# Side-chain recognition between a minibinder and RelE

The target was RelE, the mRNA-degrading endonuclease of a RelBE toxin-antitoxin system from Nocardiopsaceae.

Target sequence: MRPITLEPLARRQIQELPATEADEVATALLSLASADDPTLEVDPYMPGGVGPIPYHGVLLTARVEAVVTLYVDHVRVVAVRPRT

Starting minibinder sequence: SPLSPEVAALLDRAAEILREMEAVKRGERGGLSEDERFRELFRLQMRLVSTLRELLAASPEAFENAPESLAERGADVDSEYFKNAVEAVRAEQ

Modelled complex:
Amino acid sequence: MRPITLEPLARRQIQELPATEADEVATALLSLASADDPTLEVDPYMPGGVGPIPYHGVLLTARVEAVVTLYVDHVRVVAVRPRT
Amino acid sequence: SPLSPEVAALLDRAAEILREMEAVKRGERGGLSEDERFRELFRLQMRLVSTLRELLAASPEAFENAPESLAERGADVDSEYFKNAVEAVRAEQ
């Protein structure tokens, strides 16, 4: 499994979620970190000017979205928020 | 001293992966959207890391000398792809 690093904003945002939503996103992040090709588990998130390294994506669950950057050897979580 | 057939094959594979990554990056593998190109580059990066891990296991000396050997094989060793792959393999040690 790839290590997961939470940026300070993402850590606070997870702590502010209801417990069921926090558990939901934690489960999805663990699955993402364990995937053979994690780019298949996210939607692309390419604001202008980003290059291919790291791979920028949004991990979607039923109620939560996580903005992530994917490296071959680790996953970085940038933000976590409820979906609307 | 000549490289073992195993080490030479691993270096050949790594060089081909690096050339393929540059071709994909430049759009030389037509028919891909930007997202498909980025996903393909990620998959090629995973294969490069796997190949370099095998190289390190087969010969630590060949791994340390890989930049010169890959440059001789026509690969771009100044690329972020190669540098990041080397760092990923070293971080596992």

All structures and outcomes described here were computed predictions, untested by experiment.

## Helix 4 beside target Ile53

For binding to the target, the binder replacement Tyr81→Phe was predicted to be beneficial. Both rings rested against target Ile53 from helix 4, so the contacts alone did not explain the gain. Removing the hydroxyl may have made the ring a better match for its nonpolar neighbor. This mutant became the parent sequence, the best design so far, on which further replacements were made and against which they were judged.

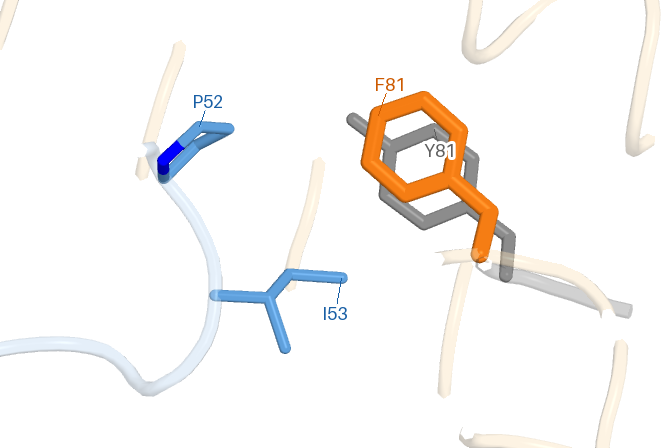
Binder Tyr81→Phe beside target Pro52 and Ile53, with the old side chain gray, the new one orange and target residues blue. In every panel, a dashed line is a polar contact in that particular model; the text goes by what most predictions agree on, which may be fewer bonds.

## The middle of helix 2

Against the target, the Arg43→Tyr form was predicted to perform far worse than the parent sequence. Binder Arg43 had formed a salt bridge with target Asp37, and the mutant could not be placed reliably on the target. A rigid, uncharged ring was probably a poor substitute for a flexible cation beside that carboxylate.

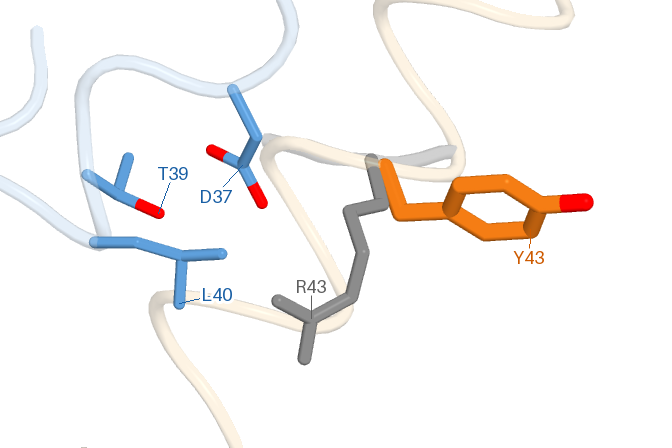
Arg43→Tyr laid onto the parent's pose, with target Asp37, Thr39 and Leu40.

There was reason to expect that Phe42→Leu made binding much weaker. The binder's phenyl ring had lain against target Pro38, Thr39, Leu70, Tyr71 and Val72, spanning helix, strand and loop. With leucine, no dependable binding arrangement emerged. Since leucine is also hydrophobic, the result suggested that this patch needed the breadth or flatness of the ring.

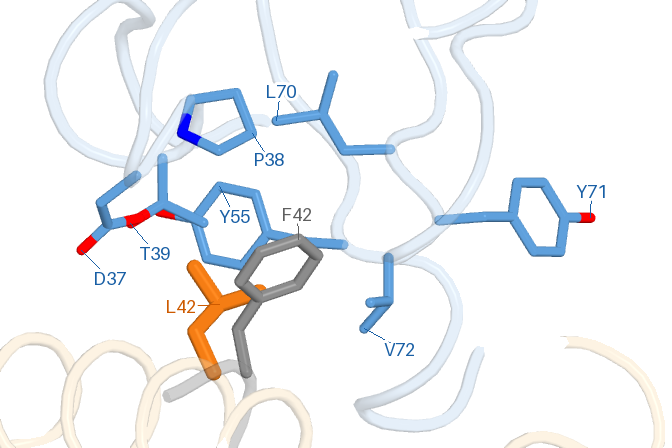
Phe42→Leu laid onto the parent's pose, with target Pro38, Thr39, Leu70, Tyr71 and Val72.

## Helix 4 beside target Asp73

The computed effect of Ala88→Glu was strongly unfavorable for binding. The small methyl group of binder Ala88 had sat against target Asp73, whereas the mutant's position on the target was uncertain. Glutamate would have brought a negative charge close to another, making repulsion a plausible cause.

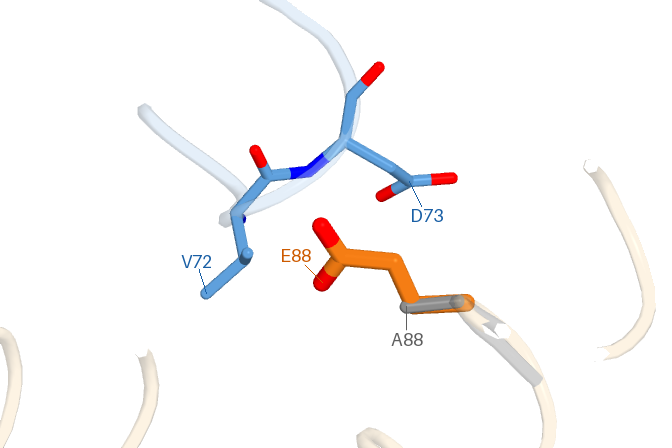
Ala88→Glu laid onto the parent's pose, with target Val72 and Asp73.

## Helix 2 around target Thr39 and Tyr55

In the Arg39→Phe mutant, the modelled association with the target was far weaker than in the parent sequence. Binder Arg39 had hydrogen-bonded to the backbone of target Thr39 and Val42 and to target Tyr55, while also lying against that threonine and tyrosine. Phenylalanine offered bulk without side-chain donors, which may explain why no convincing complex formed.

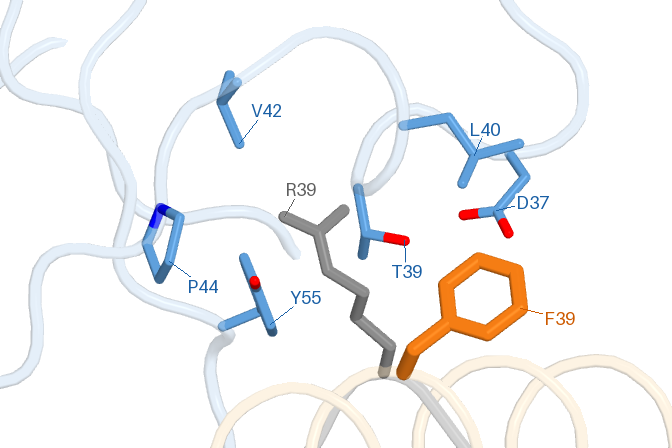
Arg39→Phe laid onto the parent's pose, with target Thr39, Val42 and Tyr55.

Within the binding region, Phe42→Arg + Arg43→Ala was predicted to disfavor binding heavily. The pair removed both the ring that covered target Pro38 and Leu70 and the charged partner of target Asp37, leaving the binder without a well-defined placement. Burying arginine in a largely nonpolar patch was probably costly, although the two effects could not be separated.

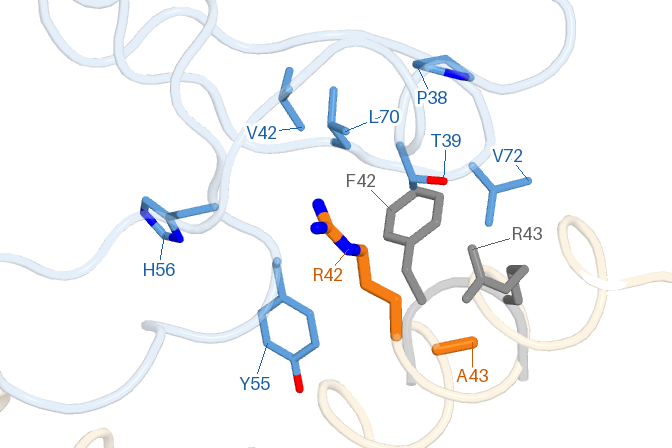
Phe42→Arg + Arg43→Ala near target Pro38, Thr39, Tyr55, Leu70 and Val72.

For predicted binding, Asp35→Ala was severely detrimental. Binder Asp35 had touched target Pro44 and hydrogen-bonded to target Tyr55; the alanine mutant gave no trustworthy complex. Lost polar contact, reduced packing or a change in the early part of helix 2 could each have contributed. The parent sequence still carried only Tyr81→Phe.

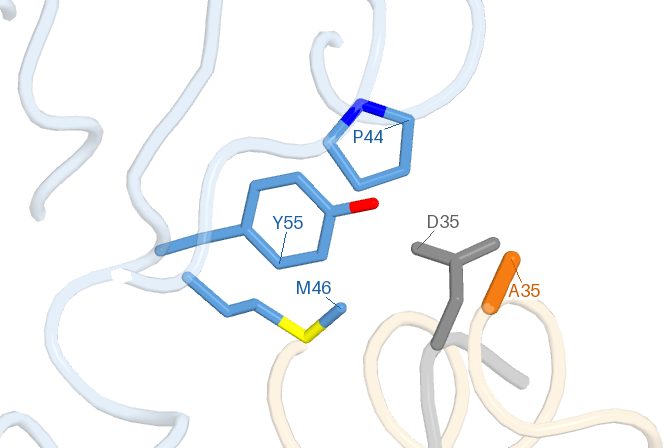
Asp35→Ala near target Pro44, Met46 and Tyr55.

## Helix 4 along the target's Pro52–Ile53 loop

The Asn84→Ala form performed better than the parent sequence in the binding predictions. Binder Asn84 had only grazed target Ile53, but alanine settled against it, and binder Glu80 gained contact with target Pro52. Exchanging a polar amide for a small, helix-favoring side chain may have let helix 4 sit closer to this nonpolar loop. Ala84 joined Phe81 in the parent sequence.

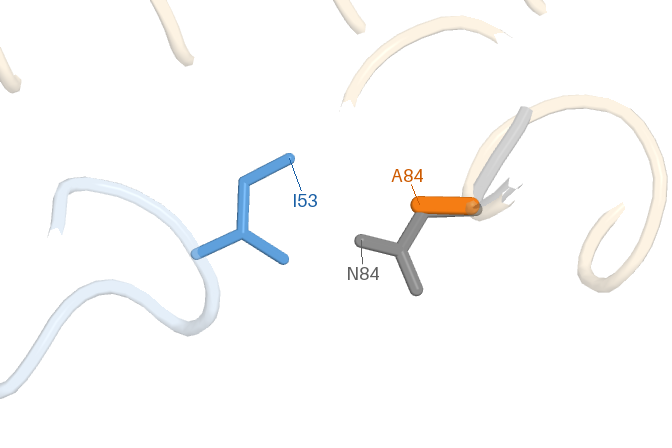
Asn84→Ala beside target Ile53.

## The flanks at target Pro44 and Asp73

Asp35→Phe + Ala88→Lys was expected to make binding much weaker. In the parent sequence, Asp35 had contacted target Pro44 and Met46 and hydrogen-bonded to target Tyr55, while binder Ala88 met target Asp73. Lysine might in principle have paired with that aspartate, yet the mutant found no reliable fit. Either new side chain could have been too large for its site.

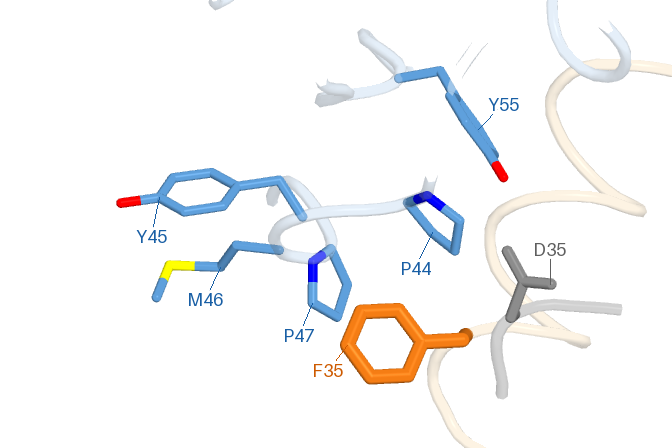
Asp35→Phe near target Pro44, Tyr45, Met46, Pro47 and Tyr55.

The predicted effect of Asp35→Pro + Ala88→Val was favorable for binding. Binder Pro35 kept the contacts with target Pro44 and Met46 without the hydrogen bond to Tyr55, and binder Val88 still met target Asp73. Binder Arg39 gained a hydrogen bond to target Thr39 and contact with Leu40, while ceasing to pack against Tyr55. Binder Glu34 lost touch with target Met46, and the salt bridge from binder Arg43 to target Asp37 disappeared.

Neither that bridge nor the hydrogen bond from position 35 was therefore indispensable in this setting. Proline may have supplied compact packing and rigidity that alanine lacked, and valine may have added useful uncharged bulk, but neither was tested alone. Both entered the parent sequence.

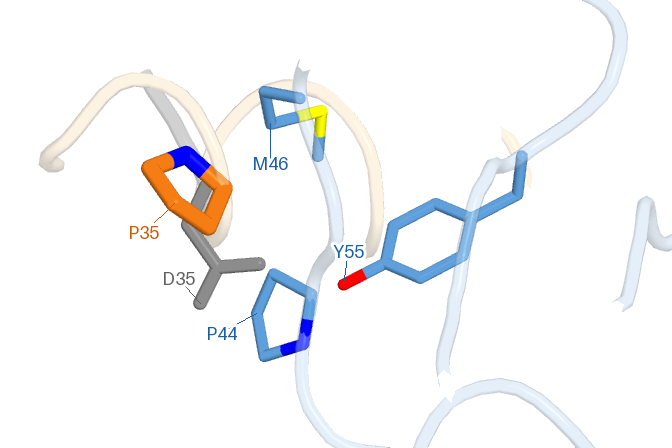
Asp35→Pro near target Pro44, Met46 and Tyr55.

## The nonpolar surfaces at target Val72 and Ile53

In the Val49→Glu mutant, the computed association was far weaker than in the parent sequence. Binder Val49, on helix 2, had made a hydrophobic contact with target Val72, and the mutant's docking was unresolved. A carboxylate there would probably have had to shed water without gaining a polar partner.

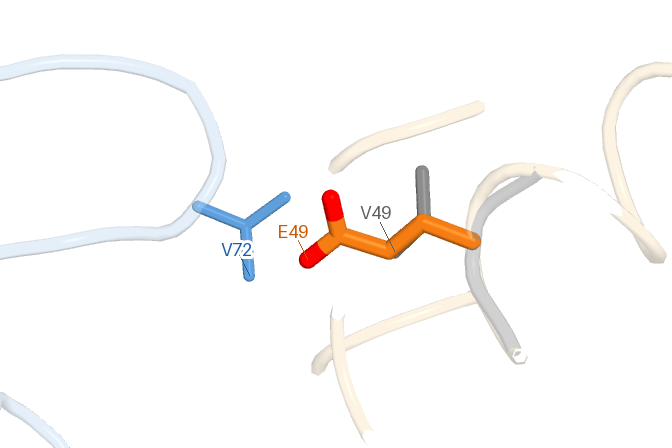
Val49→Glu laid onto the parent's pose, with target Val72.

Together, Val49→Asp + Phe81→Asp strongly disfavored modelled binding. Binder Val49 had covered target Val72, and binder Phe81 had rested on target Pro52 and Ile53. With acids at both positions, no credible bound arrangement remained. This was consistent with a mismatch between charge and nonpolar surface, though the share due to position 81 was unknown.

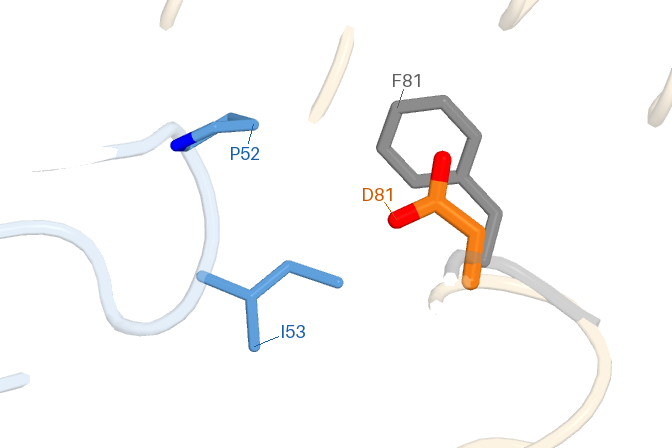
Phe81→Asp laid onto the parent's pose, with target Pro52 and Ile53.

For binding to the target, the binder replacement Met46→Glu was predicted to be highly detrimental. This helix 2 methionine had lain against target Asp37 and Val72, and its replacement left the binding geometry in doubt. Glutamate likely suited neither neighbor, repelling the aspartate and giving the valine little hydrophobic cover.

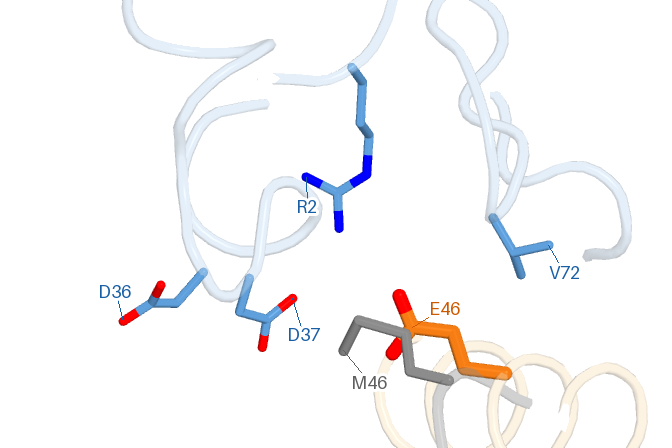
Binder Met46→Glu near target Arg2, Asp36, Asp37 and Val72.

## The aromatic face of helix 2

The Phe38→Leu form was predicted to bind far worse than the parent sequence. Binder Phe38 had reached target Met46, Gly51, Pro52 and Tyr55, of which leucine retained only Tyr55. The losses spread: binder Pro35, Leu41 and Phe81 parted from target Met46, Pro52 and Ile53, respectively. The ring thus appeared to help seat this target loop against both helices.

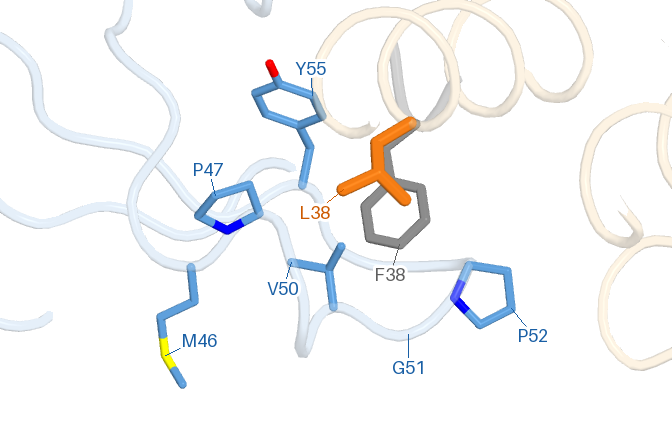
Phe38→Leu near target Met46, Gly51, Pro52 and Tyr55.

There was reason to expect much weaker binding from Phe42→Met + Glu80→Ala. Binder Phe42 had occupied the patch between target Pro38 and Val72, whereas binder Glu80 had only brushed target Pro52 and Ile53. The mutant could not be positioned with confidence. Given the leucine result at position 42, loss of the ring was the likelier cause, but this pair did not isolate it.

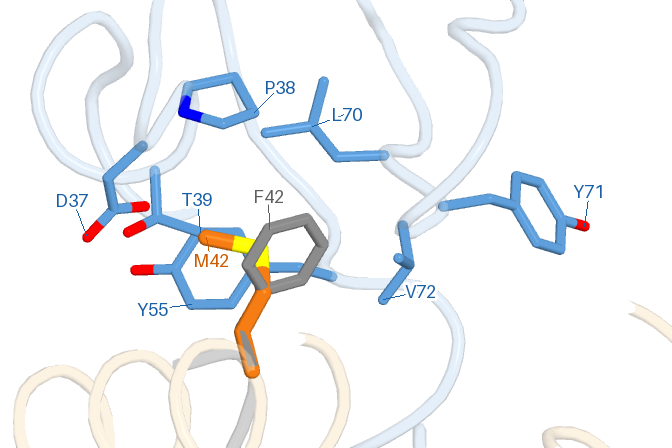
Phe42→Met laid onto the parent's pose, with target Pro38, Thr39, Leu70, Tyr71 and Val72.

The modelled effect of Phe38→Met was very unfavorable for binding. Methionine reached target Pro52 and Tyr55 but missed target Met46 and Gly51, and a new contact between binder Phe42 and target Tyr55 did not compensate. Like leucine, the flexible thioether chain seemed unable to reproduce the broad face of the ring.

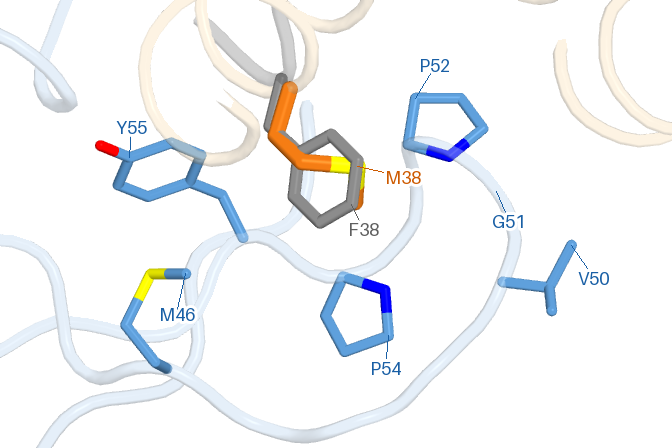
Phe38→Met near target Met46, Gly51, Pro52 and Tyr55.

## Helix 2 between target Ile53 and Val72

In the Gln45→Thr mutant, predicted binding was far weaker than in the parent sequence. Threonine kept glutamine's contact with target Val72 and added target Ile53. Binder Phe42 gained contact with target Tyr55 and binder Arg43 regained its salt bridge to target Asp37, while binder Val49 separated from target Val72. These contacts did not readily explain so large a decline, although a β-branched residue may have strained the helix.

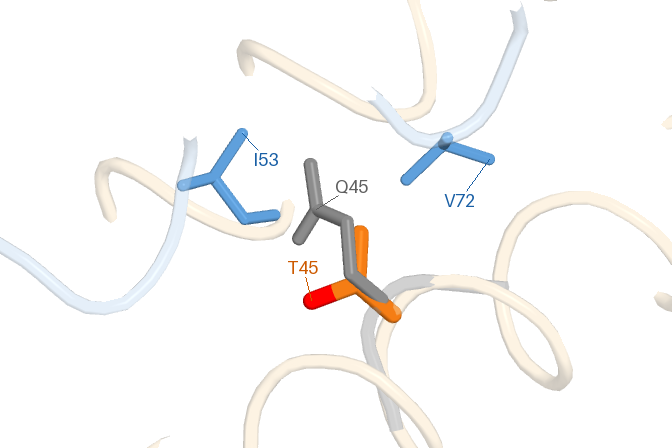
Gln45→Thr near target Ile53 and Val72.

## The interface as a whole

The best design of the series carried Asp35→Pro + Tyr81→Phe + Asn84→Ala + Ala88→Val. It ranked far above the starting design in predicted binding, and its interface was modelled with confidence.

Final minibinder sequence: SPLSPEVAALLDRAAEILREMEAVKRGERGGLSEPERFRELFRLQMRLVSTLRELLAASPEAFENAPESLAERGADVDSEFFKAAVEVVRAEQ

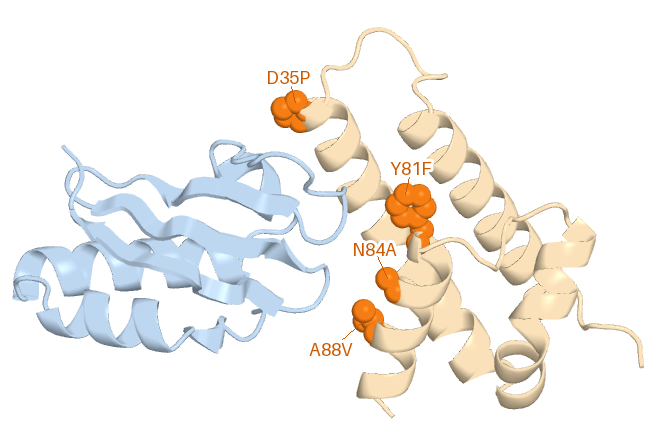
The final complex, with the target pale blue, the binder pale orange and side chains that differ from the start as orange spheres.

The predictions favored a binder whose helix 2 carried most of the interface. Phenylalanine was preferred at position 38, against the target loop from Met46 to Pro52 and nearby Tyr55, and at position 42, against target Pro38, Thr39 and Leu70 through Val72. Binder Arg39 supplied hydrogen bonds to target Thr39 and Tyr55, while the uncharged Gln45, Met46 and Val49 of the binder gathered around target Val72. Arginine was preferred to tyrosine at binder position 43, although its salt bridge was absent from the final model.

On helix 4, the predictions favored nonpolar Phe81 and small Ala84 facing the target's Pro52–Ile53 loop. At the flanks, binder Pro35 and Val88 were favored as a pair. The choices to avoid in the binder, by the same predictions, were nonaromatic substitutes at 38 or 42, acids at 46, 49 or 88, phenylalanine at 39, alanine at 35 and threonine at 45.